Researcher: The target is a DUF6950 domain-containing protein: MNRFRIVEATLARELAKPYAYGSADCFMLGCAFVDALTGSSLAGTYRGAYRTLAGAQRALRRRGHTSLVGFFAAELGQEPKGGAEARLGDLVILHLADGAEHVGVCLGARFVTKTERGRSDKGLADTIAAFHLG

The starting binder is a nanobody, numbered sequentially along its chain: QVQLVESGGGLVQSGDSLRLSCTASGRPVSFSIMGWYRQAPGKRRELVADILLAVSARYADSVKGRFTISRDNTKDTVYLQMNSLKPEDTAVYYCNAWSLREEKDYWGKGTQVTVSS

The predicted pose of the binder on its target:
């Protein structure tokens, strides 16, 4: 299956779900992309580990991380790269207006994430870091 | 050659409904996102609504609850149902489509919607 179809299938599946911390949030979107493109079981590992934003932050700290950039750098064994180097299907960390880090996916000139208010599409200026998947 | 062709615009009264449609034609292109932007005189073009893969729609706050976007099973036609129209909805409405494979936006030429008091 080619990268385009994996990215589209993963987006369709994850964006069809109503937003829910610990099962269908932006972190779980990111985990789904990591799993789909690398064959890992990250989504299964973290599903149900938290039910709120505060719970998500505590879960991150319990694993020795204070940021999503640090978490994914360790998990993927990669140094983060700038958003300008992101390619189709790469994992991205975004800074949104709510002041929080969000996990998203690169679609080229667009970066897609999900929030409690729904799907949010962002540009390069909102990127903090990118990680190659696959 | 890819063309996005809008239809359904026109002059209506406040409170009326309109349905816009946009069909892609020409060279076959798979679009991951299709949607609608609008531009009123003296203003920047703004997102009205779009839909990703017929499963994830989003709306500008000013139209939420009044407008509904949908996309057919072929994914080559997108619709915007506009209910409870207001004079501030007056604008040229542009169809937009994003091709994931090409990493490229396509734009229609626009259709005028005018809402009188």
């Amino acid at each position: 299956m080619n990268r385009f179809r994996i990215v589209e299938a993963t987006l369709a599946r994850e964006l069809a779900k109503p937003y829910a911390y610990g099962s269908a949030d932006c972190f779980m979107l990111g985990c789904a992309f990591v799993d789909a493109l690398t064959g890992s079981s990250l989504a299964g590992t973290y599903r149900g580990a938290y039910r709120t934003l505060a719970g998500a932050q505590r879960a991150l700290r319990r694993r020795g991380h204070t940021s999503l950039v640090g978490f994914f750098a360790a998990e993927l064994g990669q140094e983060p790269k700038g958003g300008a180097e992101a390619r189709l299907g790469d994992l991205v960390i975004l800074h949104l207006a709510d002041g929080a880090e969000h996990v998203g996916v690169c679609l080229g000139a667009r970066f897609v994430t999900k929030t409690e208010r729904g799907r949010s599409d962002k540009g390069l200026a909102d990127t903090i870091a990118a990680f190659h998947l696959g | 050659q890819v063309q996005l062709v809008e239809s359904g615009g026109g002059l209506v009264q406040s409170g009326d409904s309109l349905r816009l449609s946009c069909t892609a034609s020409g060279r076959p292109v798979s679009f991951s996102i299709m949607g609608w932007y609008r531009q009123a005189p003296g203003k920047r073009r703004e997102l009205v609504a779009d839909i990703l893969l017929a499963v994830s729609a989003r709306y500008a706050d000013s139209v939420k609850g009044r407008f509904t976007i949908s996309r057919d099973n072929t994914k080559d036609t997108v619709y915007l149902q506009m209910n409870s129209l207001k004079p501030e909805d007056t604008a040229v409405y542009y169809c937009n489509a994003w091709s994931l494979r090409e990493e490229k936006d396509y734009w229609g030429k626009g259709t005028q919607v005018t809402v009188s008091s």

Modeller: All structures and binding outcomes here come from computed models of the interface, not from measurements.

Researcher: The first round is R101E, in the binder's CDR3. The arginine rests against target F4, close to the like charge of target R5. What does reversing its charge do?

Modeller: Predicted affinity decreases sharply, and the binder has no reliable placement. Charge alone doesn't explain this, since an acid should suit target R5. Arginine's long side chain may simply cover target F4 better.

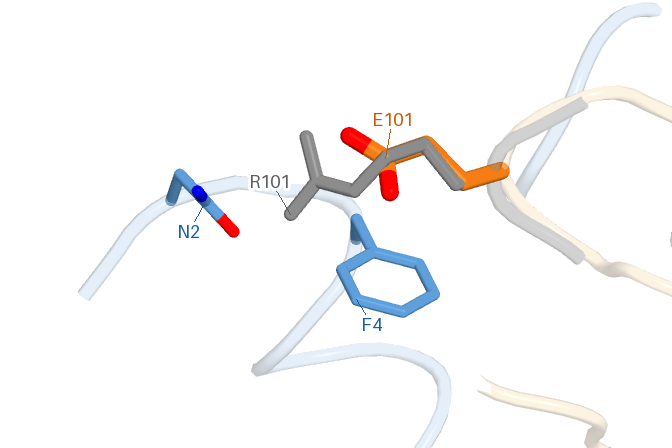
R101E near target N2 and F4, with the old side chain gray, the new one orange and target residues blue. These views use one predicted model apiece and draw its polar contacts as dashes; a bond that most other predictions lack is treated as absent in the text.

Researcher: In CDR2, L53 packs against E8 and A12 on a target helix. What about L53Q?

Modeller: It is expected to hurt badly, leaving the bound position uncertain. Glutamine's polar amide probably makes a poor replacement for leucine's hydrophobic tip against this helix.

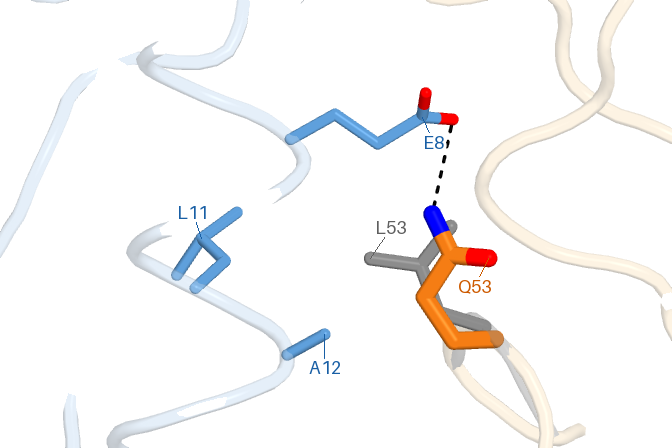
L53Q beside target E8, L11 and A12.

Researcher: Its neighbour L52 touches target L15 and R119. How does L52I fare?

Modeller: It is predicted to be strongly deleterious, and no convincing complex emerges. Isoleucine is similarly hydrophobic but branches closer to the backbone, which suggests that shape matters here.

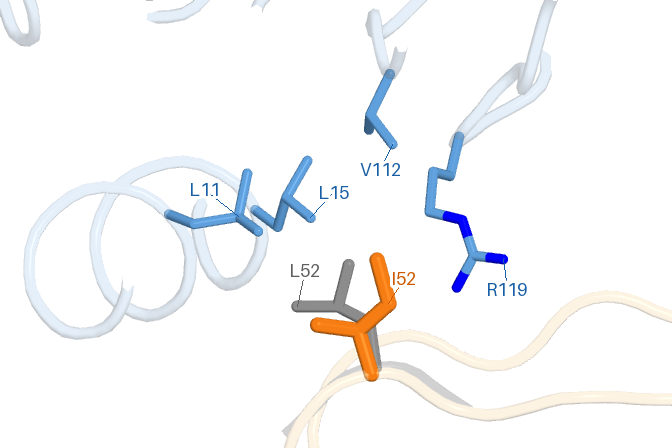
L52I among target L11, L15, V112 and R119.

Researcher: V55, also in CDR2, sits against target A12. What happens with V55W?

Modeller: Predicted affinity decreases steeply. The new contacts are uncertain, but a bulky indole may not fit where valine lies close to the helix.

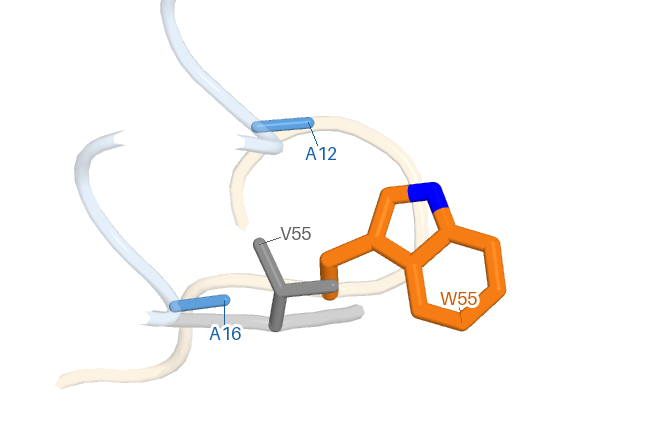
V55W with target A12 and A16.

Researcher: D50 in CDR2 forms a salt bridge with target R119, near the negative charge of target D121. And D50E?

Modeller: That is predicted to diminish binding greatly, with no dependable pose. The charge is unchanged, so the extra methylene may misplace the carboxylate between those target residues.

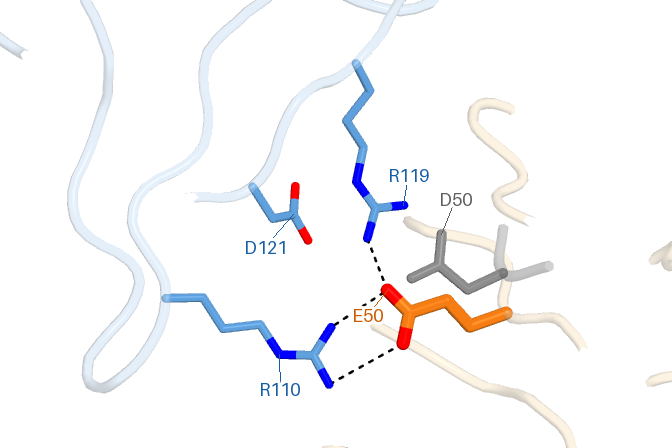
D50E near target R110, R119 and D121.

Researcher: What if D50S removes that charge?

Modeller: This too is expected to hurt severely, and the binder's placement is unresolved. Serine cannot form the salt bridge. Together, the two substitutions suggest that the site needs both aspartate's charge and its reach.

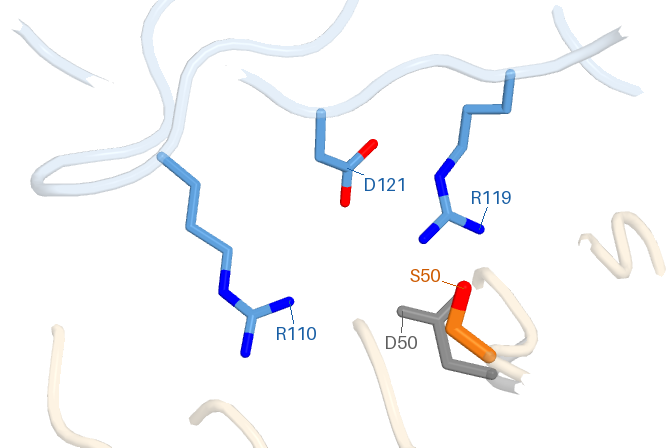
D50S laid onto the earlier design's pose, with target R110, R119 and D121.

Researcher: In CDR1, I33 leans on target R110. What does I33Q do?

Modeller: Predicted affinity increases, and this variant replaces the starting design as the template. Q33 hydrogen-bonds to target R110 and R119, so an amide probably suits these arginines better than a hydrocarbon. Elsewhere, binder L53 gains contact with target L11, binder W98 with target L107, and binder S56 adds a hydrogen bond to target R119. Framework D61 loses its salt bridge to target R117, and binder R101 is no longer close to target R5.

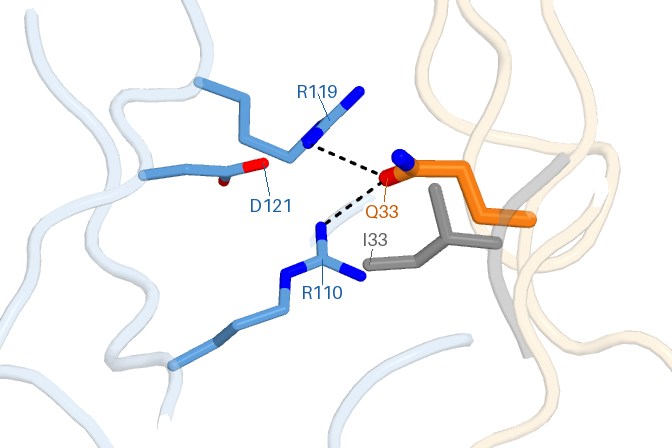
I33Q beside target R110, R119 and D121.

Researcher: Next is S56D/R58P in CDR2. S56 touches target L15 and hydrogen-bonds to target R119, partly through backbone. R58 lies against that arginine and forms a salt bridge with target D121.

Modeller: The pair is predicted to be highly deleterious, with no trustworthy complex. A charge beside target L15 could be costly, or proline could distort the binder's backbone. Their effects can't be separated.

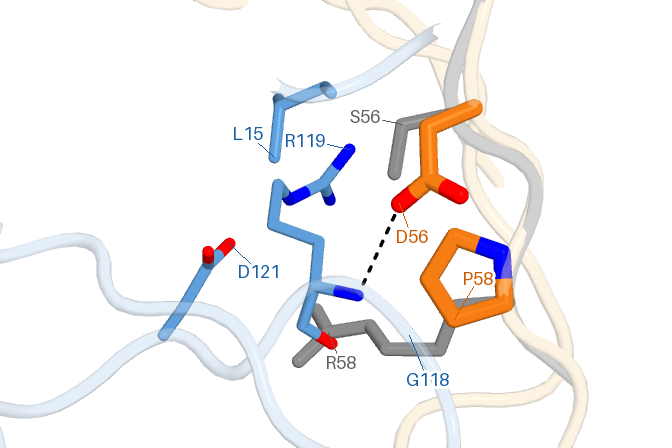
S56D/R58P with target L15, G118, R119 and D121.

Researcher: And S56D/R58D, replacing the same residues facing target L15, R119 and D121?

Modeller: Predicted affinity again decreases sharply, and the pose is uncertain. Binder D58 might repel target D121. The shared S56D could also account for both results, but it is never tried alone.

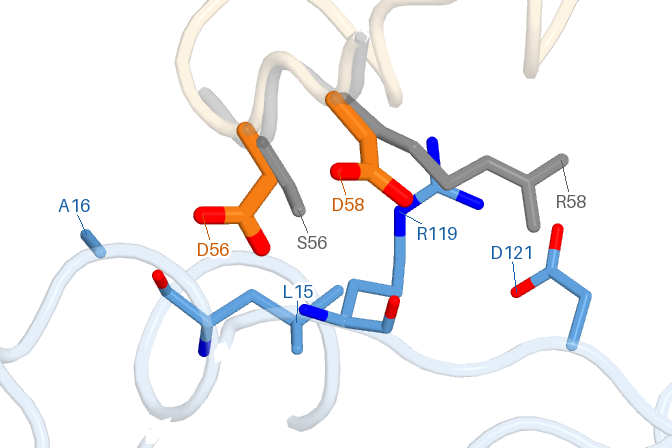
S56D/R58D laid onto the earlier design's pose, with target L15, A16, R119 and D121.

Researcher: L100 in CDR3 nestles among target F4, E8, L88 and L107. What follows from L100S?

Modeller: It is predicted to diminish binding drastically, with no settled arrangement of the two proteins. A small polar serine would probably leave this largely hydrophobic patch unfilled.

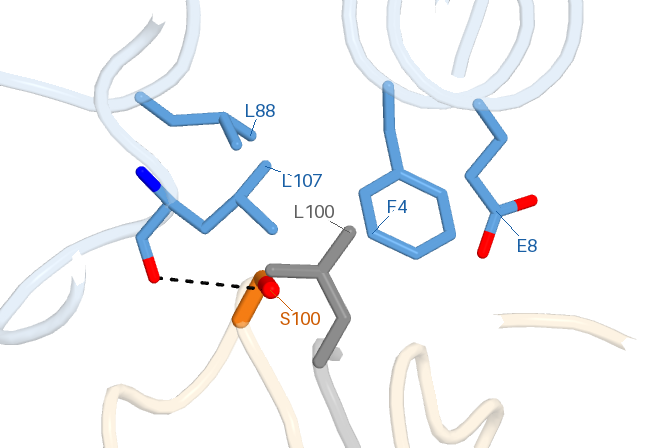
L100S among target F4, E8, L88 and L107.

Researcher: S32H/Q33R changes CDR1, where S32 hydrogen-bonds to target E8, and Q33 to target R110 and R119. What is the prediction?

Modeller: It is expected to hurt a great deal, and the new contacts can't be read reliably. Histidine may crowd target E8, while the added arginine may repel the target's arginines. Either could be responsible.

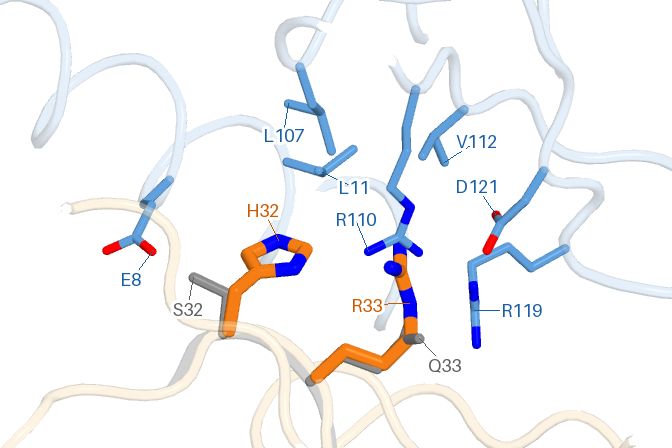
S32H/Q33R laid onto the earlier design's pose, with target E8, L11, L107, R110, V112, R119 and D121.

Researcher: What about R58Q? That CDR2 arginine pairs with target D121 while lying against the positively charged target R119.

Modeller: It is predicted to boost binding and joins I33Q in the template. Q58 still packs against target R119 and hydrogen-bonds to target D121. The neutral amide likely relieves repulsion while keeping both partners, which seems to outweigh losing the salt bridge.

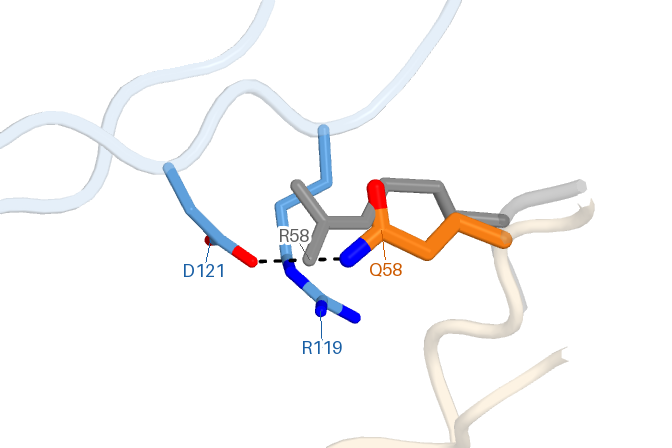
R58Q beside target R119 and D121.

Researcher: In CDR3, L100 contacts target F4, E8, L88 and L107, and R101 shares that phenylalanine. How does L100F/R101K compare?

Modeller: Predicted affinity decreases greatly. Both new residues keep those partners, but binder S32 loses its hydrogen bond to target E8, and binder Q33 its bond to target R119. The larger ring might shift the binder enough to disturb CDR1, although the lysine could contribute too.

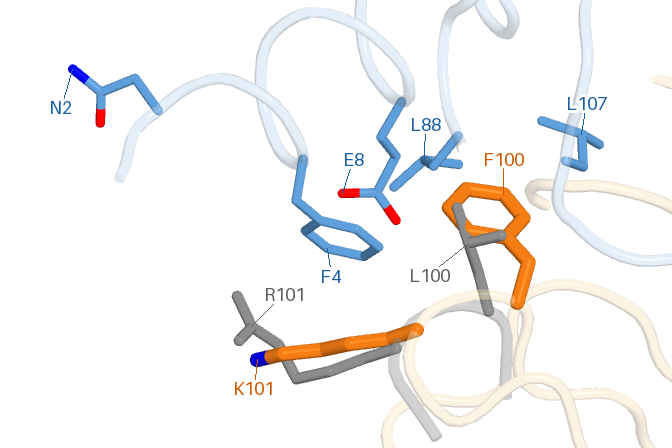
L100F/R101K with target N2, F4, E8, L88 and L107.

Researcher: And S32Y, at the CDR1 serine that hydrogen-bonds to target E8?

Modeller: It is predicted to be severely deleterious, and no credible pose results. Tyrosine has a hydroxyl too, but at the far end of a large ring. As with histidine, there may be too little room.

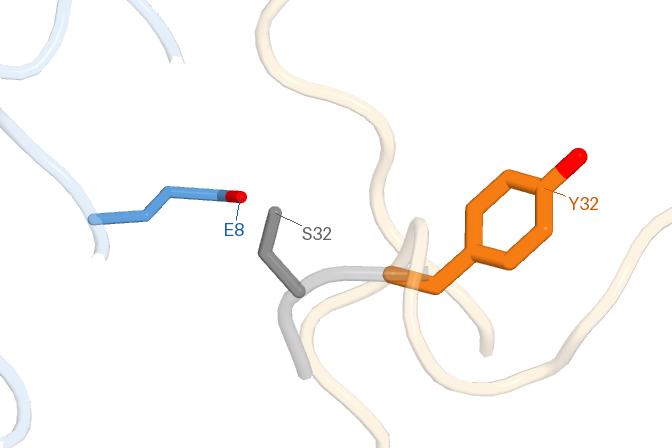
S32Y laid onto the earlier design's pose, with target E8.

Researcher: The next round is A54S/E103Q. A54 in CDR2 has no consistent target contact, and E103 in CDR3 only grazes target L107, G108 and A109.

Modeller: The pair is predicted to be beneficial, and both substitutions enter the template. Q103 hydrogen-bonds to the backbone of target L107 and A109 and packs against target G108, while binder S54 still has no steady partner. An amide can donate hydrogen bonds that a carboxylate cannot, which is a plausible reason, though neither substitution is tried alone.

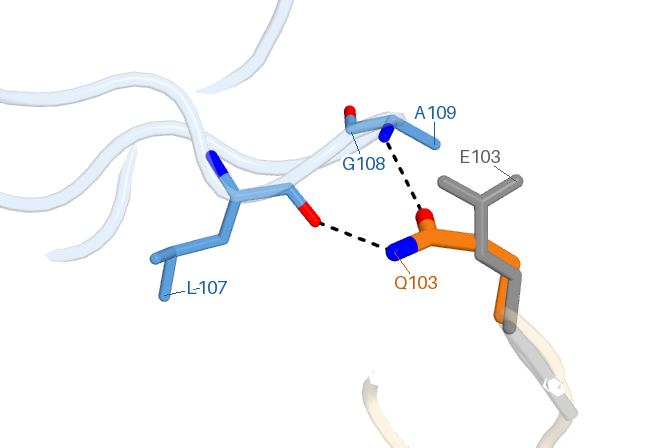
E103Q beside target L107, G108 and A109.

Researcher: Binder L53 now touches target E8, L11 and A12, and binder R101 touches target F4. What does L53S/R101K do?

Modeller: It is expected to hurt. S53 keeps only target A12, K101 still meets target F4, and binder L52 picks up target L11. Reduced coverage of the helix may be the cost, but lysine's share is unknown.

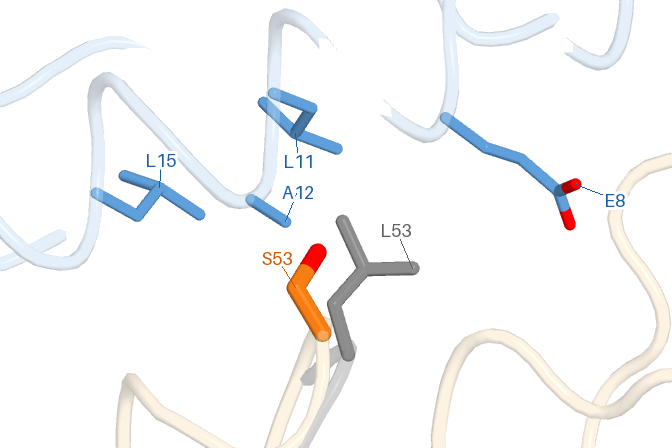
L53S with target E8, L11, A12 and L15.

Researcher: What about L52Y/L53I in CDR2? The first leucine contacts target L15 and R119, the second target E8, L11 and A12.

Modeller: Predicted affinity decreases steeply, leaving no well-defined complex. Tyrosine may be too large for a position that already seems sensitive to shape, and isoleucine may add to the mismatch.

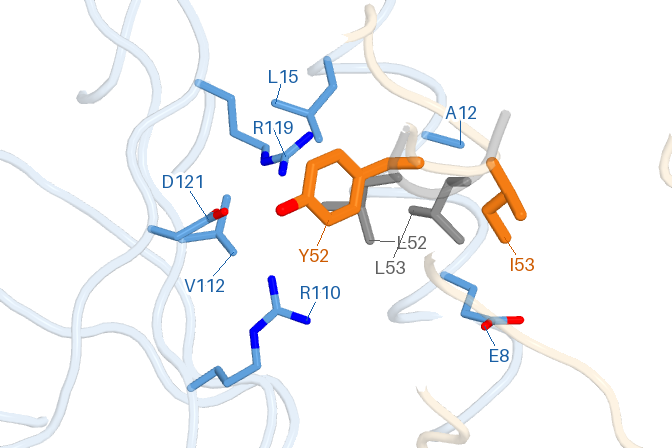
L52Y/L53I laid onto the earlier design's pose, with target E8, A12, L15, R110, V112, R119 and D121.

Researcher: And L53I/R101Q, changing that same leucine on the target helix and the arginine on target F4?

Modeller: It is predicted to diminish binding. I53 retains target L11 and A12 but loses E8, while Q101 stays against target F4. Altered branching may fit the helix less well, though the glutamine could also matter.

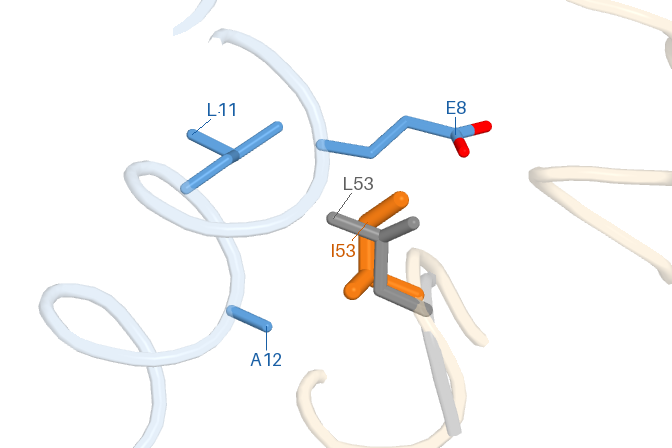
L53I beside target E8, L11 and A12.

Researcher: Which design comes out best overall?

Modeller: The one carrying I33Q/A54S/R58Q/E103Q, with a confidently modelled interface and predicted affinity far above the start: QVQLVESGGGLVQSGDSLRLSCTASGRPVSFSQMGWYRQAPGKRRELVADILLSVSAQYADSVKGRFTISRDNTKDTVYLQMNSLKPEDTAVYYCNAWSLREQKDYWGKGTQVTVSS

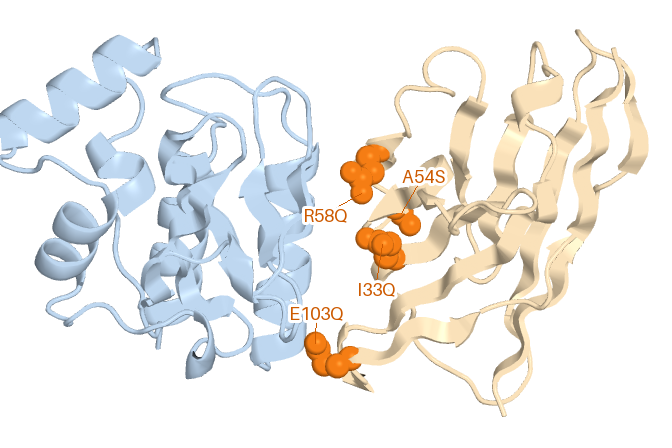
The whole final complex, with the target pale blue, the binder pale orange and side chains that differ from the start as orange spheres.

Researcher: So what does this target want from a binder?

Modeller: The predictions favor closely fitted hydrophobic side chains. Binder L52, L53 and V55 cover the target helix from E8 to A16. Binder L100 fills the patch around target F4, L88 and L107, with binder R101 against F4 and binder W98 against target L107 and R110.

For polar contacts, they favor a small serine at binder position 32 for target E8, aspartate at 50 and serine at 56 for target R119, and neutral amides at 58 for target D121 and at 103 for the target backbone at L107 and A109. Glutamine is also preferred at binder position 33, although its hydrogen bonds are not evident in the final model.

They argue against extra bulk at binder positions 32 and 55, polar replacements for L53 or L100, and an acid at 101. Even conservative substitutions such as L52I and D50E are predicted to diminish binding greatly, so length and branching deserve as much care as charge.